Interviewer: The target is a lipoyl-binding domain-containing protein from Bacillaceae: MEHDEIITSPYHGIIKEIIIKENAKIDEGEPLFIIQTLTGENKAIKVGIRGSVQSIEVQVGDEVIPGMVLTYVKDESFIV

The starting antibody Fv is: VH: QVQLQESGPGLVKPSQTLSLTCSFSGFSLSTWGIGLGWIRQPSGKGLEWLAYILYDGYTSYNPSLKSRLTISKDTSKNQVSLKITSVTAADTAVYFCARMDSMPADYWGQGTLVTVSS VL: DIQMTQSTSSLSASVGDRVTITCRASQRVSRQLAWYQQKPGKAVKLLIYYASNLRSGVPSRFSGSGSGTDYTLTISSLQQEDFATYFCQQFYRIPLTFGQGTKLEIK

Predicted structure:
């Protein structure tokens, strides 16, 4: 996975929804996950790359903190 | 510039409560993604993670020790403390505090030895 | 709990040698693995995080690789200052767990 981008949680919270699926293509700014923060706010996780989902490392209901991996994505922004 | 220093009693008798303090400088425990953890190493053995406290106040404990551990912070003093109740000889170890920056422990103190002995 | 195993407890090598230290997890840790260097009387140093990312300021002779359950730390040309004990650590699941350590002795 030397070329995979590591997508980590920017929040401390609970995984409420996993929008993406393994092997799916994603576009820049597409919501990937919903995390409910400790204050109860639901936050969409988005990234500024396009590519393909290599693996999903969390399940709905998992508690996450900043730095925990959510997914690995092969960056395909430069494939024309 | 990031520095951490453990302090503790050196010697504790069985059944007492062990209190440890980590004094730190060069960073704020309120900074997003920052936490402070405690790790111990018995003589000649591996490292055992004990607990951490995060920037948002969240605490996590090693489940095998959870009933005996309390971690807390004093942001006005730049200190984090760990208490371990009901100590036995098995709690004899070098105790380290370490800064966590989005999970990895990127800066460690030099450790303080605690011996549990009658 | 995820057990981390470093099957070699001690390793002897000479300055200039290529050295490989291995770490095996009891279950998949998805590259959420760090390597640390411990020297007597000194603070533990983080070398590698996410299995292969070199921490800023760590010499480029250090590298990490692996996936799934099997991970390695490589020192491409051993230097005198690399005498130390090396630990792997997973941060995929609580409790956070460490390997037992591999002591690297320089001859």
């Amino acid at each position: 996975m030397e070329h995979d981008e590591i997508i980590t949680s920017p929040y401390h919270g609970i995984i409420k929804e996993i929008i993406i699926k393994e092997n799916a293509k994603i576009d820049e700014g597409e919501p990937l996950f919903i995390i409910q923060t400790l204050t109860g706010e639901n936050k969409a996780i988005k990234v500024g790359i396009r590519g393909s989902v290599q693996s999903i490392e969390v399940q709905v209901g998992d508690e996450v903190i900043p730095g925990m991996v959510l997914t690995y994505v092969k960056d395909e922004s430069f494939i024309v | 510039q990031v520095q951490l220093q453990e302090s503790g009693p050196g010697l504790v008798k069985p059944s007492q409560t062990l209190s440890l303090t980590c004094s730190f400088s060069g960073f704020s425990l309120s900074t997003w993604g920052i936490g402070l953890g405690w790790i111990r190493q018995p003589s000649g053995k591996g490292l055992e993670w004990l607990a951490y406290i995060l920037y948002d106040g969240y605490t996590s404990y090693n489940p095998s020790l959870k009933s005996r551990l309390t971690i807390s912070k004093d942001t006005s003093k730049n200190q984090v403390s760990l208490k371990i109740t009901s100590v036995t000889a098995a709690d004899t170890a070098v105790y380290f505090c370490a800064r966590m920056d989005s999970m990895p422990a990127d800066y460690w103190g030099q450790g303080t030895l605690v011996t549990v002995s009658s | 709990d995820i057990q981390m195993t470093q099957s070699t407890s001690s390793l002897s090598a000479s300055v200039g040698d290529r050295v490989t230290i291995t770490c095996r997890a009891s279950q998949r840790v998805s590259r959420q693995l760090a390597w640390y260097q411990q020297k007597p009387g000194k603070a533990v140093k983080l070398l590698i995080y996410y299995a292969s990312n070199l921490r800023s300021g760590v010499p480029s002779r250090f590298s990490g690789s692996g996936s799934g359950t099997d991970y390695t730390l490589t020192i491409s040309s051993l230097q005198q200052e690399d005498f130390a004990t090396y630990f792997c650590q997973q941060f995929y699941r609580i409790p956070l767990t460490f390997g037992q350590g591999t002591k690297l002795e320089i001859k």

Designer: All structures and binding effects here are computed, and none has been tested experimentally.

Interviewer: The first round is H:Tyr55Trp/H:Ser102Trp, numbering each chain sequentially, with H: for heavy, L: for light and no prefix for the target. H:Tyr55 rests on target Pro66, and H:Ser102 grazes Pro66 and Gly67. What is the predicted effect on binding?

Designer: Decline. No reliable pose emerges. The bulky rings may crowd Pro66, but neither can be blamed alone. The start remains the working design.

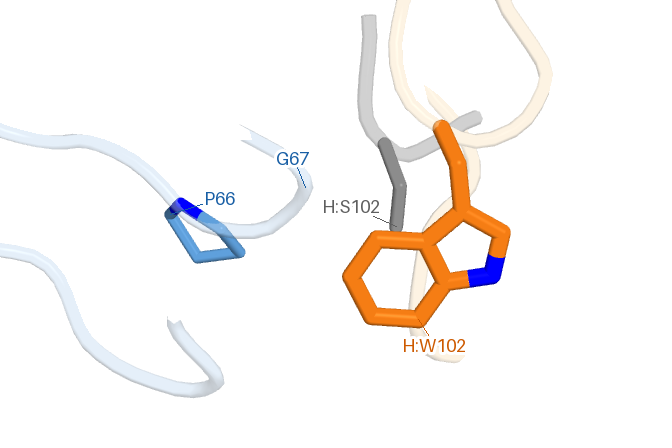
H:Ser102Trp beside Pro66 and Gly67, with the old side chain gray, the new one orange and target residues blue. These views use one predicted model apiece and draw its polar contacts as dashes; a bond that most other predictions lack is treated as absent in the text.

Interviewer: H:Leu54 lies against Ile65. Is H:Leu54Ser tolerated without loss of affinity?

Designer: Yes, and predicted affinity even improves greatly. Serine touches and hydrogen-bonds to His12. Nearby, H:Tyr55 gains a bond to the Pro10 backbone and H:Ser60 to Glu63, although H:Asp56 loses its bond to His12 and some Pro66 packing goes. A small polar residue probably lets CDR-H2 settle around the histidine. This becomes the working design.

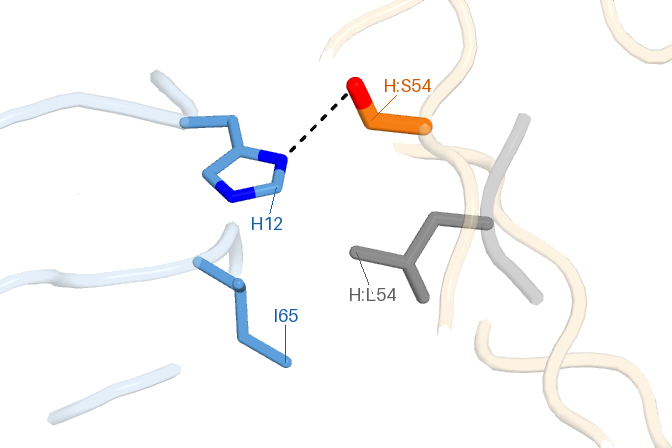
H:Leu54Ser with target His12 and Ile65.

Interviewer: L:Ser30 hydrogen-bonds to Glu57 and, through its backbone, to Tyr72. Does L:Ser30His make the binder stickier?

Designer: No, far less sticky in the model. Histidine keeps those bonds and leans on Glu57, while L:Gln32 switches its bond from the Val69 backbone to Tyr72 and L:Tyr50 leaves Val69. These shifts don't clearly explain so large a drop.

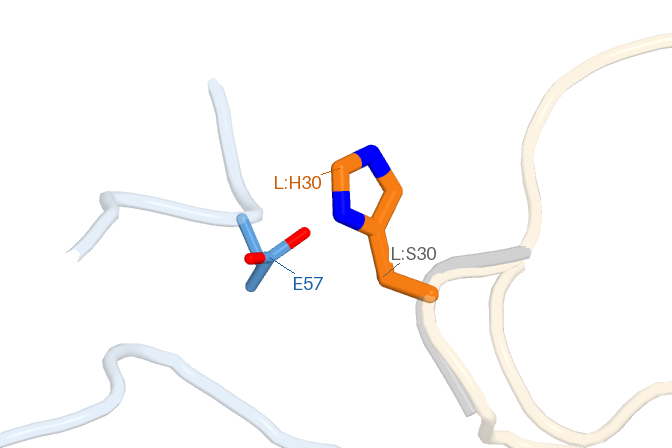
L:Ser30His with target Glu57.

Interviewer: H:Tyr52 sits against His12 and Ile65. Should H:Tyr52Arg be avoided?

Designer: Yes, predicted binding drops sharply, and the complex has no dependable pose. A flexible, charged chain is probably a poor substitute for a ring against hydrophobic Ile65.

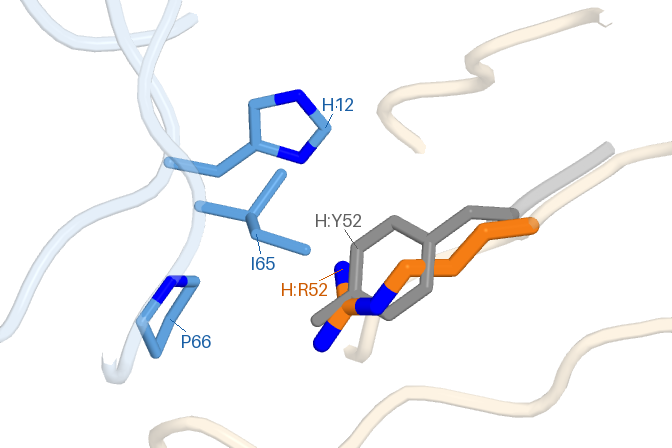
H:Tyr52Arg with target His12, Ile65 and Pro66.

Interviewer: L:Tyr92 lies along Glu57, hydrogen-bonding to its side chain and backbone. Does L:Tyr92His weaken the interaction?

Designer: Yes, it weakens the modelled interaction. Histidine still touches Glu57 but forms no hydrogen bond to it, perhaps because it lacks tyrosine's reach.

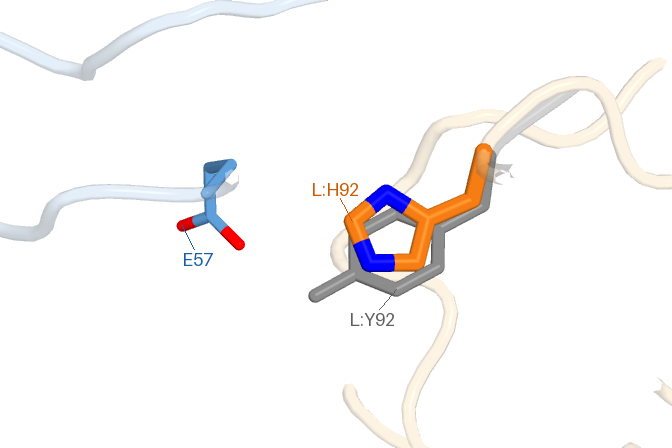
L:Tyr92His with target Glu57.

Interviewer: L:Tyr50 contacts Ile6 and Val69 and hydrogen-bonds to the Gly67 backbone. Sum up the prediction for L:Tyr50Phe.

Designer: Decline, and a large one. Phenylalanine keeps only Val69, and packing shifts around His12, Ile65 and Pro66. The missing hydroxyl probably anchors the ring by tying it to the target backbone.

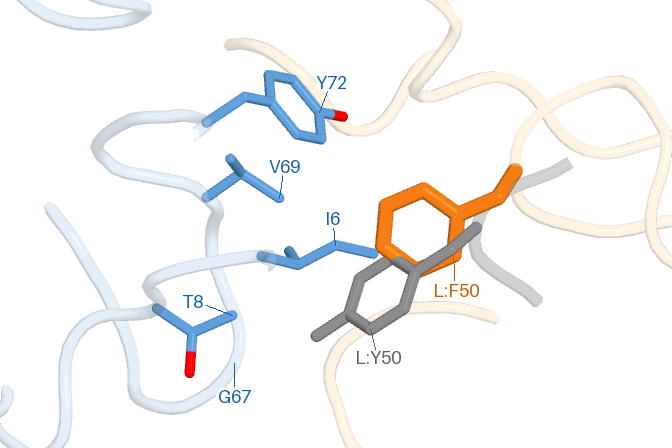
L:Tyr50Phe with target Ile6, Gly67 and Val69.

Interviewer: H:Tyr52Ala/L:Ser30Gly alters the residue on His12 and Ile65 and the one bonded to Glu57 and Tyr72. Is that tolerated?

Designer: No, much of the predicted affinity is lost, and the pose is uncertain. Removing either the aromatic packing or the serine hydroxyl could be responsible.

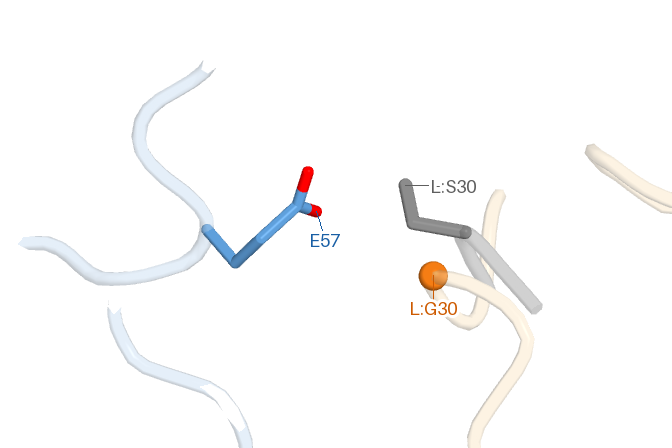
L:Ser30Gly with target Glu57.

Interviewer: L:Gln32 touches Val69 and bonds to its backbone. Does L:Gln32Trp make the binder stickier?

Designer: No, it is predicted to be far less sticky, with no convincing placement on the target. A rigid indole may simply not fit where the slender amide does.

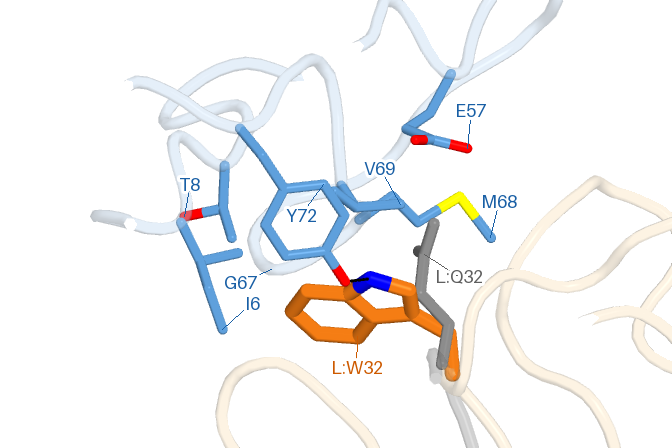
L:Gln32Trp with target residues including Val69 and Tyr72.

Interviewer: L:Phe91 covers Ile65, Gly67 and Met68, next to L:Tyr92 on Glu57. Should L:Phe91Tyr/L:Tyr92Leu be avoided?

Designer: Yes, computed binding falls steeply, leaving no trustworthy pose. The pair may push a hydroxyl into a greasy patch while removing one that suits Glu57, but their effects can't be separated.

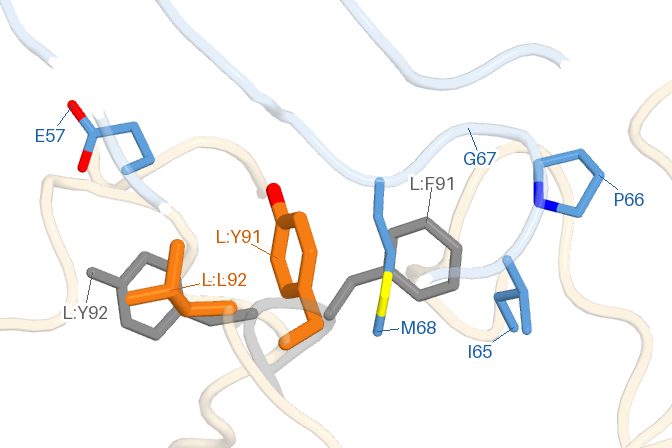
L:Phe91Tyr/L:Tyr92Leu with target Glu57, Ile65, Gly67 and Met68.

Interviewer: In the working design, H:Ser102 rests on Pro66. Does H:Ser102Leu weaken the interaction?

Designer: Yes, greatly, according to the prediction. Without a reliable pose, there are no contacts to explain why.

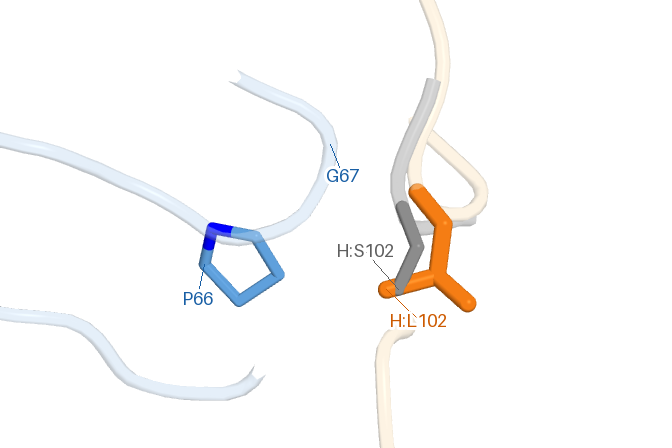
H:Ser102Leu with target Pro66 and Gly67.

Interviewer: L:Arg93 forms a salt bridge with Asp62 and bonds to the Glu57 backbone. Your brief verdict on L:Arg93Ser?

Designer: A steep predicted decline. Serine only brushes Met68, and neighbouring L:Phe91 comes away from Ile65, Gly67 and Met68. Arginine's long, charged reach seems also to hold CDR-L3 against that hydrophobic patch.

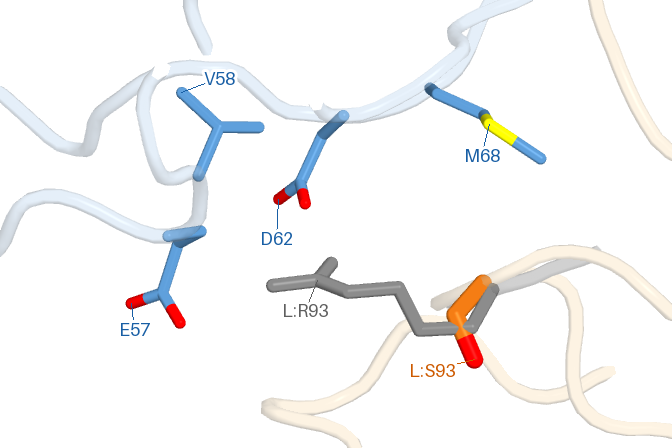
L:Arg93Ser with target Glu57, Asp62 and Met68.

Interviewer: H:Thr59 hardly meets His12 and Glu63. Is H:Thr59Ala tolerated without loss of affinity?

Designer: Yes, and computed affinity even improves, so it joins the working design. Alanine is just as peripheral. Elsewhere, L:Tyr92 gains contact with Val69, while L:Tyr50 leaves it and L:Gln32 loses its bond to that backbone. The benefit may be indirect, since the local contacts don't explain it.

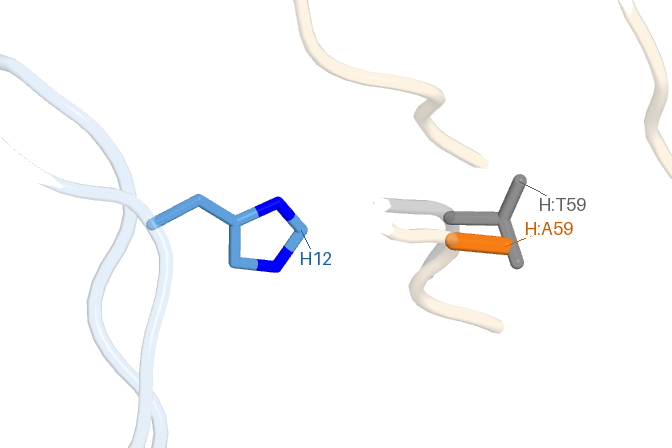
H:Thr59Ala with target His12.

Interviewer: With H:Ala59 in place, H:Ser102 still rests on Pro66. Does H:Ser102Leu make this version stickier?

Designer: No, about equally sticky in the model, so serine stays. Leucine also lies on Pro66, suggesting that there is room for it. The earlier drop may reflect the surrounding sequence or uncertainty in the prediction.

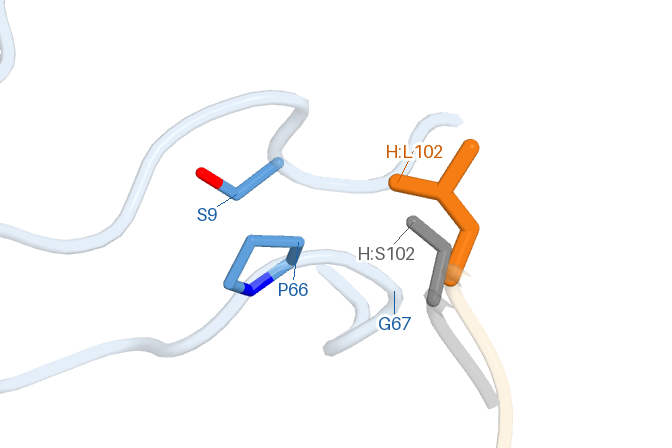
H:Ser102Leu with target Ser9, Pro66 and Gly67.

Interviewer: H:Asp56 now only grazes Leu38, and L:Ile94 sits on Glu63 and Met68. Should H:Asp56Glu/L:Ile94Leu be avoided?

Designer: No, it boosts predicted binding, and both changes are carried forward. Glutamate lies against Tyr11 and His12 and bonds to the His12 backbone, leucine keeps isoleucine's partners, and H:Tyr55 regains Pro66. Glutamate's extra length plausibly helps, though leucine's different branching could too.

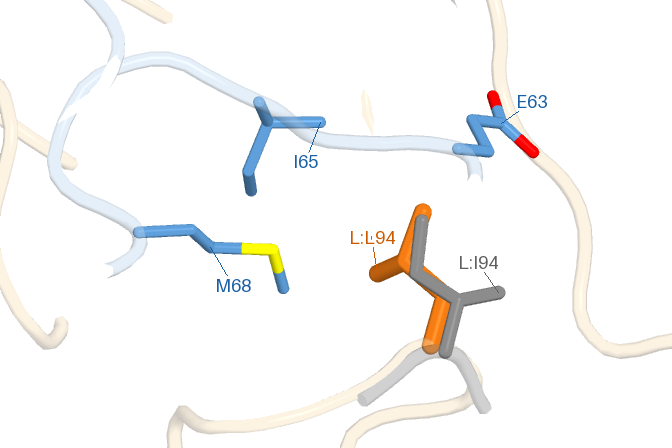
L:Ile94Leu with target Glu63, Ile65 and Met68.

Interviewer: H:Ser54 bonds to His12, and L:Arg93 holds Asp62 and the Glu57 backbone. Does H:Ser54Leu/L:Arg93Lys weaken the interaction?

Designer: Yes, the modelled interaction is far weaker. Leucine touches His12 and Pro66 without a hydrogen bond, and H:Tyr55 and H:Glu56 lose their bonds to the target backbone. Lysine keeps the salt bridge but not the Glu57 bond. This fits the earlier preference for H:Ser54, while lysine's share is unknown.

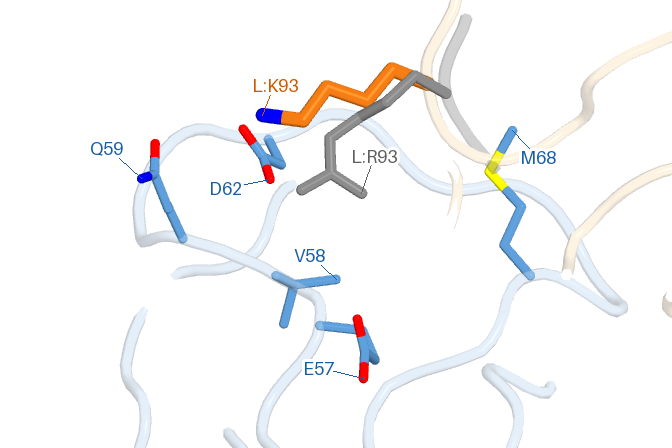
L:Arg93Lys with target Glu57, Asp62 and Met68.

Interviewer: L:Tyr92 bonds to Glu57 and touches Val69, while L:Leu94 contacts Glu63 and Met68. A verdict on the predicted effect of L:Tyr92Lys/L:Leu94Trp?

Designer: Decline. Lysine keeps the bond to the Glu57 backbone and forms a salt bridge with its side chain, but loses the ring's packing. Tryptophan only skims Glu63 and Met68, and L:Arg93 loses its Glu57 bond. The new charge pair apparently can't offset those losses.

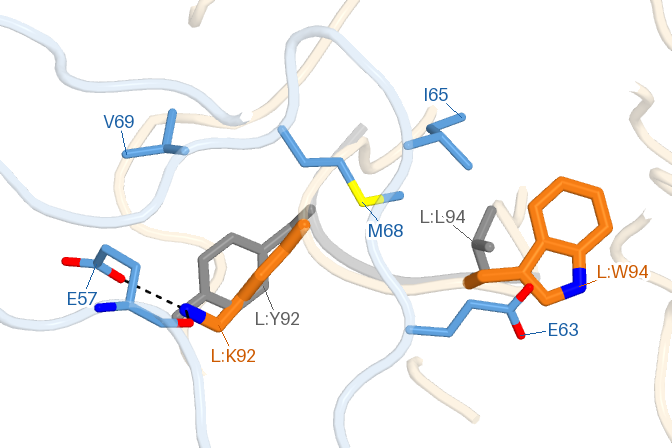
L:Tyr92Lys/L:Leu94Trp with target Glu57, Glu63, Met68 and Val69.

Interviewer: H:Ser102Phe/L:Tyr92His replaces the serine on Pro66 and the tyrosine on Glu57 and Val69. Is it tolerated?

Designer: No, predicted affinity is lost. Phenylalanine covers Pro66 and Gly67, while histidine touches Glu57 without bonding and leaves Val69. Histidine is the likelier cause, given its earlier decline alone, but this round doesn't isolate it.

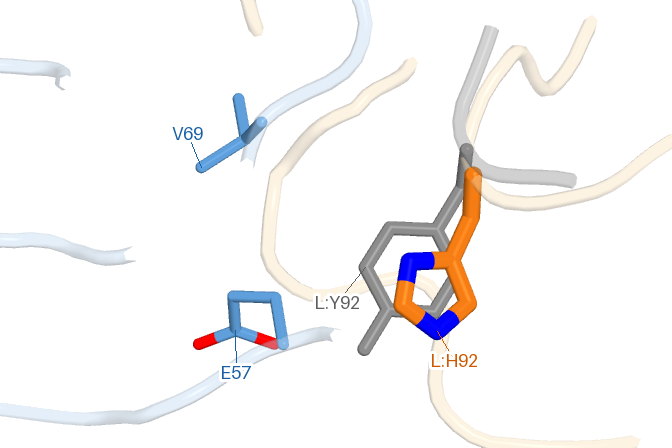
L:Tyr92His with target Glu57 and Val69.

Interviewer: Which design ranks highest overall?

Designer: The one carrying H:Leu54Ser/H:Asp56Glu/H:Thr59Ala/L:Ile94Leu, which has a confidently modelled interface and is predicted to bind far better than the start. Its sequence is: VH: QVQLQESGPGLVKPSQTLSLTCSFSGFSLSTWGIGLGWIRQPSGKGLEWLAYISYEGYASYNPSLKSRLTISKDTSKNQVSLKITSVTAADTAVYFCARMDSMPADYWGQGTLVTVSS VL: DIQMTQSTSSLSASVGDRVTITCRASQRVSRQLAWYQQKPGKAVKLLIYYASNLRSGVPSRFSGSGSGTDYTLTISSLQQEDFATYFCQQFYRLPLTFGQGTKLEIK

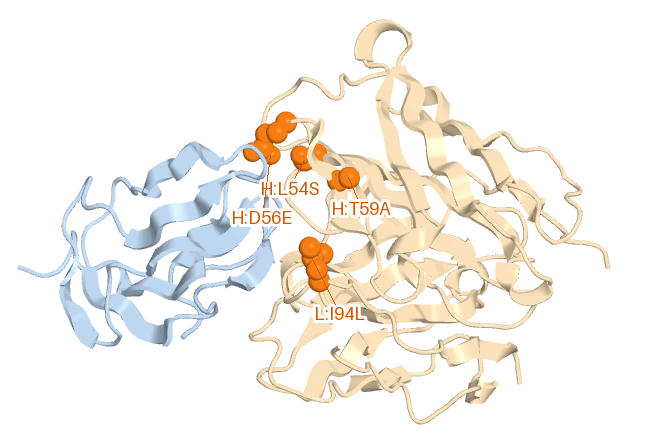
The final complex, with the target pale blue, the binder pale orange and side chains that differ from the start as orange spheres.

Interviewer: What does this target want from a binder?

Designer: Around target His12, the predictions favor hydrogen-bonding partners framed by aromatic rings: a small polar H:Ser54, with H:Glu56 and H:Ser60, alongside H:Tyr52, H:Tyr55 and H:Tyr58. At the edge, H:Ala59 is preferred to threonine.

Along Ile65 to Val69, they favor hydrophobic cover from H:Tyr52, L:Phe91 and L:Leu94, with the hydroxyl of L:Tyr50 reaching the Gly67 backbone. At acidic Glu57 and Asp62, they favor donors and positive charge from L:Ser30, L:Tyr92 and L:Arg93, and L:Arg28 adds a modelled salt bridge.

They argue against leucine in place of H:Ser54, bulky rings in place of L:Ser30 or L:Gln32, removing the ring of H:Tyr52, and stripping the bonding groups from L:Tyr50, L:Tyr92 or L:Arg93. Enlarging H:Ser102 shows no predicted benefit.